# Interface mutations in an antibody Fv against a DUF4287 protein

The N-terminal methionine of the target, a bacterial DUF4287 domain-containing protein, met both the heavy chain (HC) and the light chain (LC) of the starting Fv. Neighbouring helices and a histidine-bearing turn made up most of the remaining site. All structures were predicted, and every effect came from comparing computed interfaces rather than from measurement.

Target sequence: MSFQAYLDNVETKTGQSAEQLKAAAIDKGLADGSGLAPGVKATAIVDWLKRDFDLGHGHAMSIVAYIKGKRS

Starting design: VH: QITLKESGPTLVKPTQTLTLTCSFSGFSLTNEDMSVGWIRQPPGKALEWLALIYASNQSAHTTSLKTRLTISKDTSKNQVVLTMTNMDPVDTATYYCARGAMLGESFDHTFDIWGQGTTVTVSS VL: ELVLTQPPSVSAAPGQKVTISCSGSSSKMRLLYISWYQQLPGTAPKLLIYDNNKRPSGIPDRFSGSKSGTSATLGITGLQTGDEADYYCGTVEPDLDVHVFGGGTELTVL

Here is the predicted structure of the unmutated complex.
């Protein structure tokens, strides 16, 4: 699936937009508005999204990419 | 150069546990764009995907065999291990490991480099 | 669960063109990216096409892919005897992160 299709699926599955999940990542200290927080690896965000939102790898990586600034 | 090679027993008895090792070089499972998967092919039959493991703690398994399969990795040794319990003669196949890679604009992994395969016979 | 259906066999003469279809059992197929694999006799599969229509480095442009609706197509032009192989389509079912292969198509070059 495309990037936008993954983001659409994330919203359907979780009830959260990519922007809302980015905000949640910032609240947890996993991100800082410009990207992943210092010393935080993509795997930590992927694991958090699986634990709290039951997102699989591709869906979680789309949110990691969104946090890093990808929009299209 | 990217390579993968399967190793393990070529003959197992019914009910035994099969353990296969994929040893690879030229890439690392520290890169979230990469994964290692296992695919089998019974003689004269179609490819069947079994499992895949990412650089993260996540793995995926084919639904029909999920309770029989375990996939694990040792990132420092560049190895991935597949364990399949309760082997049966219908599990006789060539077993491949392959690199999964995020090649395009999707976050899907595609199997771009394959090992040569190892043939496992399950027989009394 | 998504099923990918391919014709069991196709054939054509050297120098001709052949197409191999891959039909998905679900409308979900419309959003999925399709890959194609070639398996020469006695060898491991090789990736020919990813993301519906893209070729990895080293794959000649006489191999092409397309997708429309719930069906994908592999095209091979300028057929050679070395193209005799089994061909598989594949995709990822995103809800379960499950990889799926088609049943395979045996290509004979006569």
């Amino acid at each position: 699936m495309s990037f936008q299709a993954y983001l659409d699926n994330v919203e359907t599955k979780t009830g959260q937009s990519a922007e809302q999940l980015k905000a949640a990542a910032i609240d947890k200290g996993l991100a800082d508005g410009s990207g992943l927080a210092p010393g935080v690896k993509a795997t930590a965000i992927v694991d958090w999204l699986k634990r709290d939102f039951d997102l699989g790898h591709g869906h979680a990586m789309s949110i990691v990419a969104y946090i890093k600034g990808k929009r299209s | 150069q990217i390579t993968l090679k399967e190793s393990g027993p070529t003959l197992v008895k019914p009910t035994q546990t099969l353990t296969l090792t994929c040893s690879f070089s030229g890439f690392s499972l520290t890169n979230e764009d990469m994964s290692v998967g296992w695919i089998r092919q019974p003689p004269g039959k179609a490819l069947e995907w079994l499992a895949l493991i990412y650089a993260s703690n996540q793995s995926a398994h084919t639904t029909s065999l999920k309770t029989r399969l375990t996939i694990s990795k040792d990132t420092s040794k560049n190895q991935v291990v597949l364990t399949m319990t309760n082997m049966d003669p219908v599990d006789t196949a060539t077993y491949y490991c392959a690199r999964g890679a995020m090649l395009g604009e999707s976050f899907d992994h595609t199997f771009d480099i394959w090992g040569q395969g190892t043939t496992v016979t399950v027989s009394s | 669960e998504l099923v990918l259906t391919q014709p069991p066999s196709v054939s054509a003469a050297p120098g001709q063109k052949v197409t191999i279809s891959c039909s998905g059992s679900s409308s979900k197929m419309r959003l999925l990216y399709i890959s194609w694999y070639q398996q020469l006799p006695g060898t491991a599969p090789k990736l020919l096409i990813y993301d519906n229509n893209k070729r990895p480095s080293g794959i000649p442009d006489r191999f092409s892919g397309s997708k429309s609706g719930t069906s994908a197509t592999l095209g091979i032009t300028g057929l050679q005897t070395g193209d005799e192989a089994d061909y598989y389509c594949g995709t990822v079912e995103p809800d379960l992160d499950v990889h799926v292969f088609g049943g395979g198509t045996e290509l004979t070059v006569l």

Numbering is sequential along each chain, and residues without an HC or LC label belong to the target. The starting design was the initial baseline.

## HC Tyr54→Gln and LC Tyr33→Leu

Together, HC Tyr54→Gln and LC Tyr33→Leu were predicted to impair binding. The CDR-H2 glutamine added a hydrogen bond to His57, but the CDR-L1 leucine kept Met1 while losing Ser2. HC Asp108 also lost its bond to the Met1 backbone. This variant could not separate the two mutations.

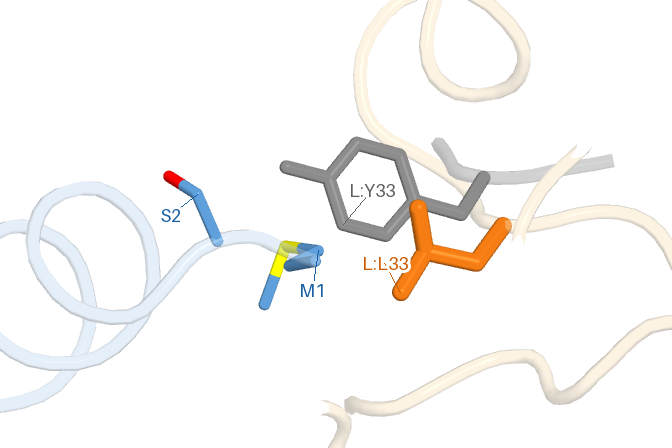
LC Tyr33→Leu beside Met1 and Ser2, with the old side chain gray, the new one orange and target residues blue. Here and below, any dashes link polar atoms that lie close in one sampled model; the description keeps to bonds found in a majority of the models.

## LC Leu31→Met

LC Leu31→Met left predicted binding about the same and was not kept. Either hydrophobic side chain rested against Met1 from CDR-L1.

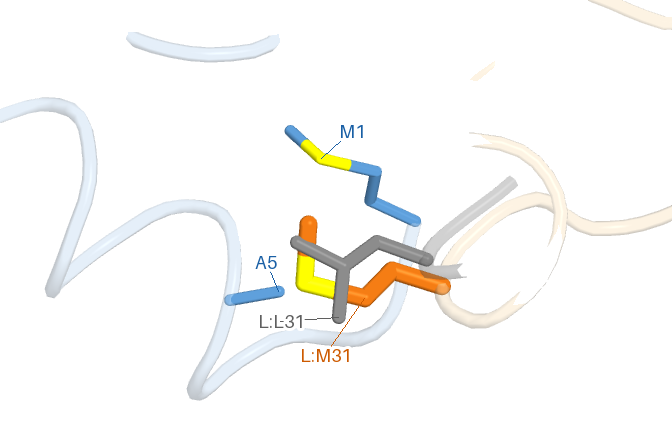
LC Leu31→Met with target Met1 and Ala5.

## HC Phe107→Lys

HC Phe107→Lys was predicted to impair binding severely. The CDR-H3 ring had nestled among Phe3, Tyr6, Gly58, Met61, Ser62, Ala65 and Lys70, whereas lysine lost Phe3, Ala65 and Lys70. This largely nonpolar pocket probably suited a broad ring better than a slender, charged chain.

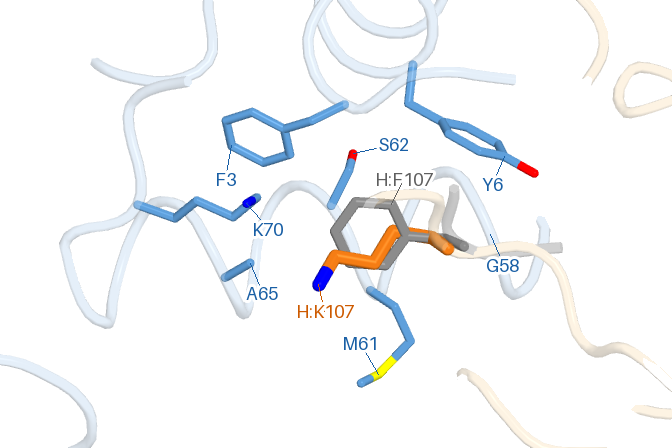
HC Phe107→Lys among target residues including Phe3, Tyr6, Met61 and Ala65.

## HC Ser56→Arg and HC Asp108→Trp

Combining HC Ser56→Arg with HC Asp108→Trp greatly impaired predicted binding. The CDR-H2 serine had lain against Thr43 and Val46, and the CDR-H3 aspartate had hydrogen-bonded to Tyr6 and the Met1 backbone. Neither bulky replacement could be placed reliably, so crowding was only a possible explanation.

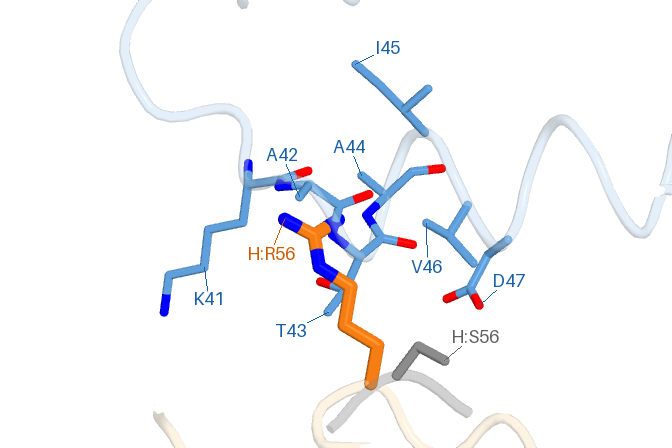
HC Ser56→Arg, laid onto the baseline pose, near target Thr43, Val46 and Asp47.

## LC Pro94→Ile and LC Asp95→Tyr

The CDR-L3 pair LC Pro94→Ile and LC Asp95→Tyr was predicted to impair binding. Isoleucine retained Met1 and Tyr6 and reached His59, while tyrosine traded a salt bridge with Lys13 for packing against Asn9 and Lys13. Losing either the charge pair or proline's rigidity could have contributed.

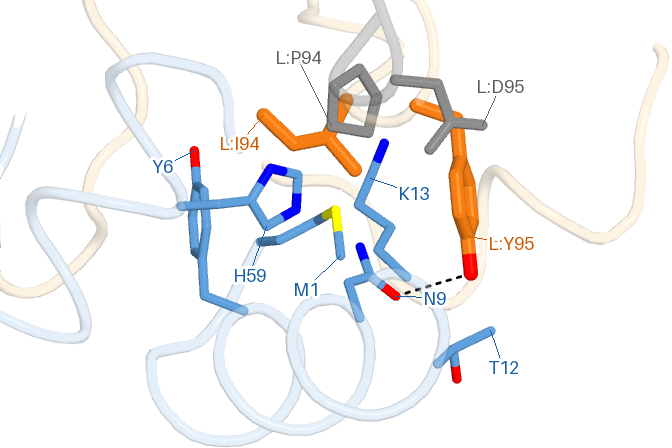
LC Pro94→Ile and LC Asp95→Tyr with target Met1, Tyr6, Asn9, Lys13 and His59.

## HC Tyr54→Gln

On its own, HC Tyr54→Gln was predicted to impair binding sharply. Glutamine again hydrogen-bonded to His57, apparently a poor substitute for an aromatic face against the histidine. Elsewhere, HC Phe107 lost Lys70 and LC Tyr33 lost Ser2. The contacts did not explain why the earlier pairing with LC Tyr33→Leu cost less.

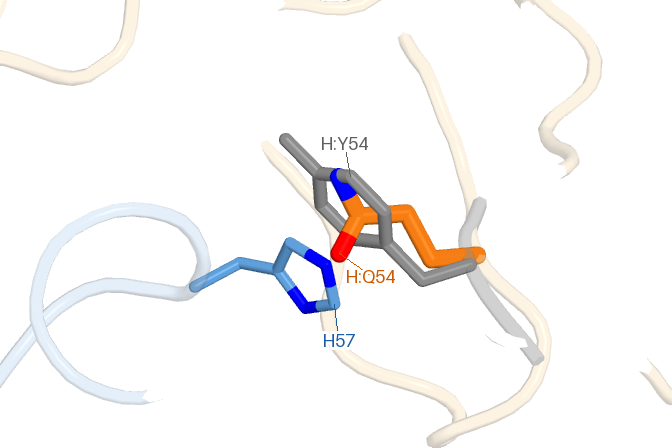
HC Tyr54→Gln beside target His57.

## HC Asn57→Met

HC Asn57→Met was predicted to improve binding, and this variant became the baseline. The CDR-H2 asparagine had only grazed Asp47. Methionine lay against it and formed a hydrogen bond through its own backbone, suggesting a more closely seated loop, although LC Leu31 loosened from Met1.

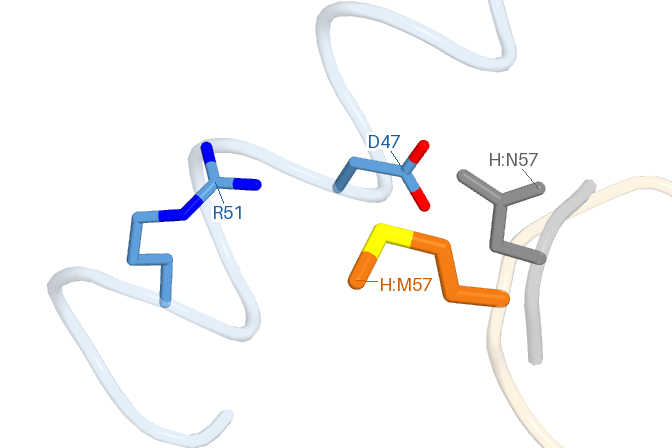
HC Asn57→Met with target Asp47 and Arg51.

## HC Ser56→Arg and LC Leu31→Phe

Predicted binding was heavily impaired by HC Ser56→Arg together with LC Leu31→Phe. Serine had contacted Val46 and leucine had brushed Met1 and Ser2, but the positions of both replacements were uncertain. Both variants carrying this arginine fared poorly, hinting at limited room, though it was never tested alone.

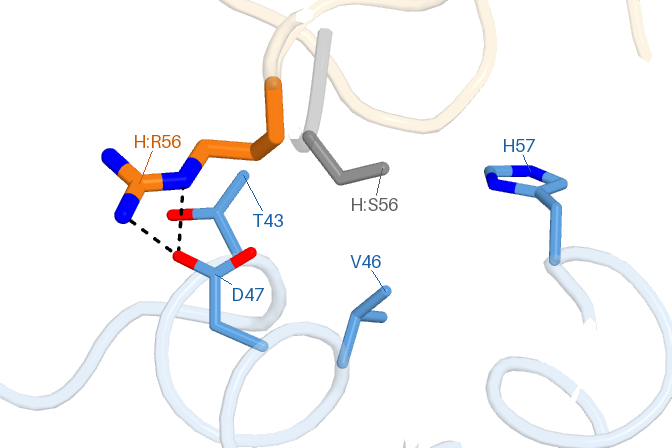
HC Ser56→Arg near target Thr43, Val46, Asp47 and His57.

## HC Met57→Asp

HC Met57→Asp was predicted to impair binding. The packing and backbone hydrogen bond with Asp47 gave way to two negative charges in close proximity, which probably repelled each other.

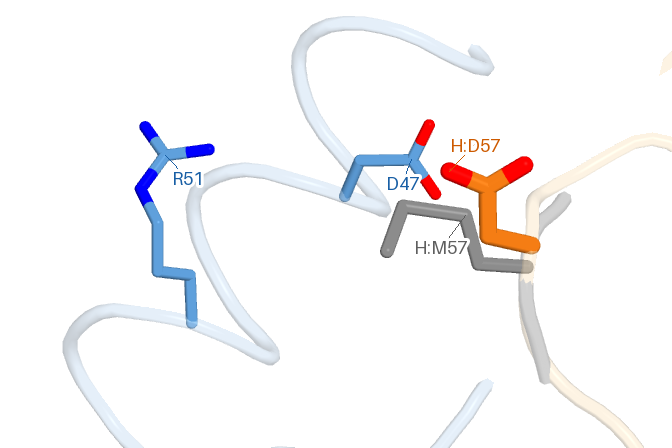
HC Met57→Asp with target Asp47 and Arg51.

## LC Pro94→Met

With LC Pro94→Met, predicted binding was impaired. Both residues touched Met1 and Tyr6, so the contacts offered no explanation. Proline's constrained backbone may have helped shape CDR-L3.

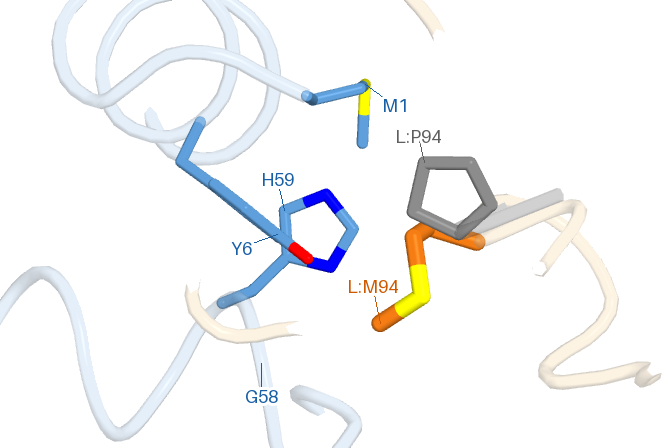
LC Pro94→Met near target Met1, Tyr6, Gly58 and His59.

## HC Glu32→Trp and HC Met57→His

The variant carrying HC Glu32→Trp and HC Met57→His was predicted to impair binding greatly. In CDR-H1, tryptophan met Ala42 and Met61 as glutamate had, while histidine lost the backbone hydrogen bond and most contact with Asp47. That loss may have mattered, but a cost from the bulky tryptophan could not be excluded.

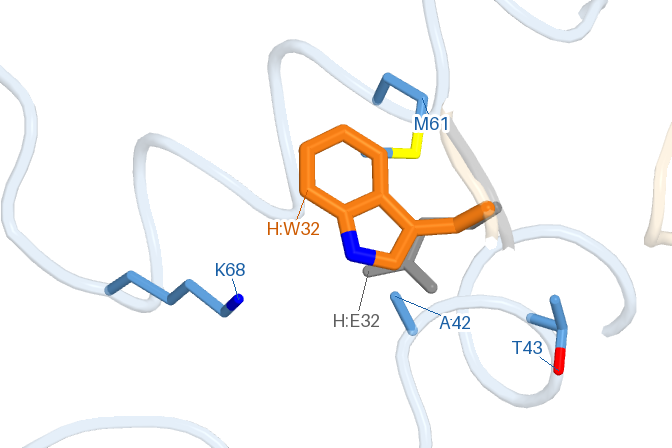
HC Glu32→Trp with target Ala42, Thr43, Met61 and Lys68.

## HC Gln58→Asn

HC Gln58→Asn was predicted to improve binding and joined HC Met57 in the baseline. The shorter CDR-H2 amide kept Gly56 but gave up packing against Lys50 and His57, along with hydrogen bonds to the Leu55 and His57 backbones. Meanwhile, HC Met102 reached Met61, and the backbones of HC Phe107 and LC Leu31 bonded to His57 and Met1, respectively. The benefit may therefore have come from a resettling of the wider interface.

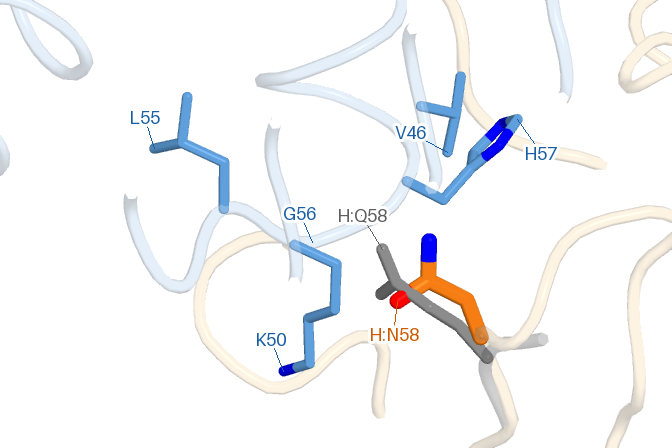
HC Gln58→Asn near target Lys50, Leu55, Gly56 and His57.

## LC Pro94→Phe

Introducing LC Pro94→Phe impaired predicted binding. The ring retained Tyr6 but lost Met1, and a new bond from LC Asp97 to the His57 backbone did not compensate. This again suggested that the loop preferred a compact, rigid proline.

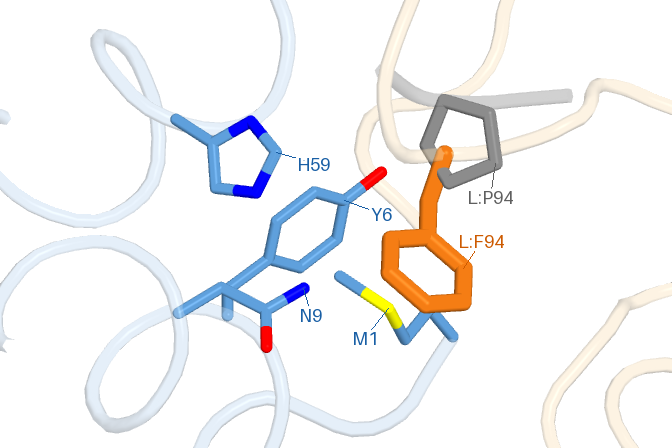
LC Pro94→Phe with target Met1, Tyr6, Asn9 and His59.

## LC Asp97→Asn

LC Asp97→Asn was predicted to be roughly neutral, and the baseline stood. The CDR-L3 aspartate had skimmed His57, and asparagine touched Gly56, His57 and Gly58 just as lightly, so the charge seemed to matter little.

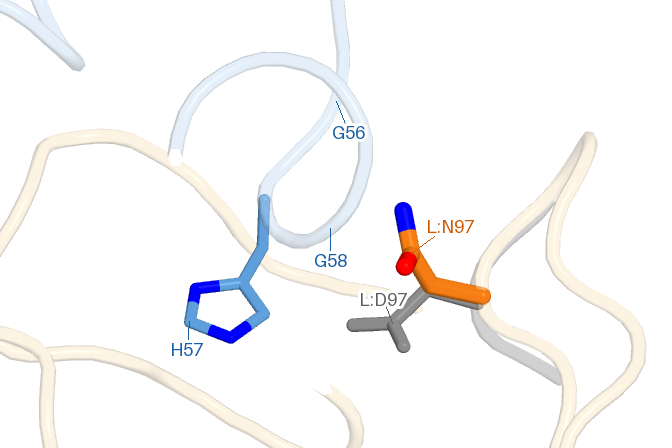
LC Asp97→Asn beside target Gly56, His57 and Gly58.

## HC Ser106→Met

HC Ser106→Met made no appreciable difference to predicted binding and was not retained. At this CDR-H3 position, the longer side chain made only glancing contact with Met1, as serine had.

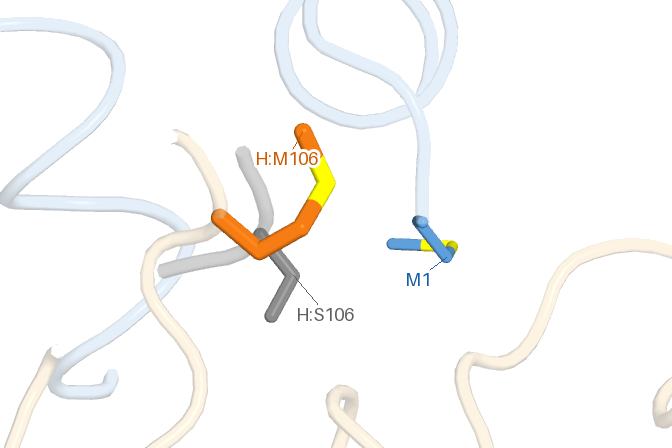
HC Ser106→Met beside target Met1.

## HC Met57→Asn and HC Met102→Gln

Jointly, HC Met57→Asn and HC Met102→Gln were predicted to improve binding, and both were kept. The restored asparagine gave up methionine's contacts with Lys50 and Arg51, but retained the backbone bond to Asp47 and added a side-chain hydrogen bond to it. The CDR-H3 glutamine left Met61 and found no stable partner, while HC Ser106 gained hydrogen bonds to Tyr6 and the Met1 backbone. Neither mutation could be credited alone.

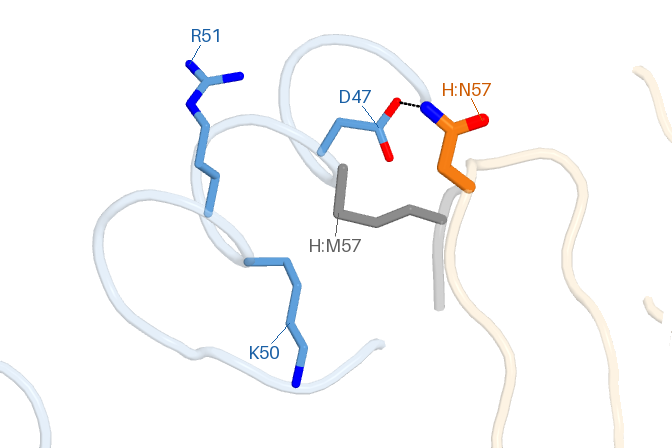
HC Met57→Asn with target Asp47, Lys50 and Arg51.

## The resulting design: HC Gln58→Asn and HC Met102→Gln

That last variant was the best overall. It differed from the start only by HC Gln58→Asn and HC Met102→Gln, yet was predicted to bind far better, with a confidently modelled interface.

Final design: VH: QITLKESGPTLVKPTQTLTLTCSFSGFSLTNEDMSVGWIRQPPGKALEWLALIYASNNSAHTTSLKTRLTISKDTSKNQVVLTMTNMDPVDTATYYCARGAQLGESFDHTFDIWGQGTTVTVSS VL: ELVLTQPPSVSAAPGQKVTISCSGSSSKMRLLYISWYQQLPGTAPKLLIYDNNKRPSGIPDRFSGSKSGTSATLGITGLQTGDEADYYCGTVEPDLDVHVFGGGTELTVL

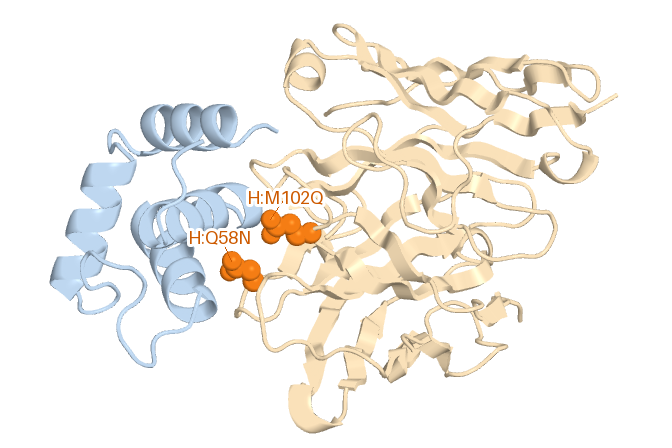
The final complex, with the target pale blue, the binder pale orange and side chains that differ from the start as orange spheres.

## What the predictions favored

The predictions favored aromatic rings at HC 107, in the pocket around Phe3, Tyr6 and Met61, and at HC 54, against His57. They also preferred proline at LC 94, near Met1, and asparagine over glutamine at HC 58. At HC 57, methionine or asparagine suited Asp47 depending on context, with asparagine prevailing alongside HC Asn58 and HC Gln102.

The best design also retained a small HC Ser56, HC Glu32 against Met61, HC Asp108 bonded to Tyr6 and LC Asp95 paired with Lys13, although these were mutated only in pairs. The changes to avoid were lysine in the aromatic pocket, glutamine at HC 54, a negative charge beside Asp47, large hydrophobic residues at LC 94 and, less certainly, arginine at HC 56.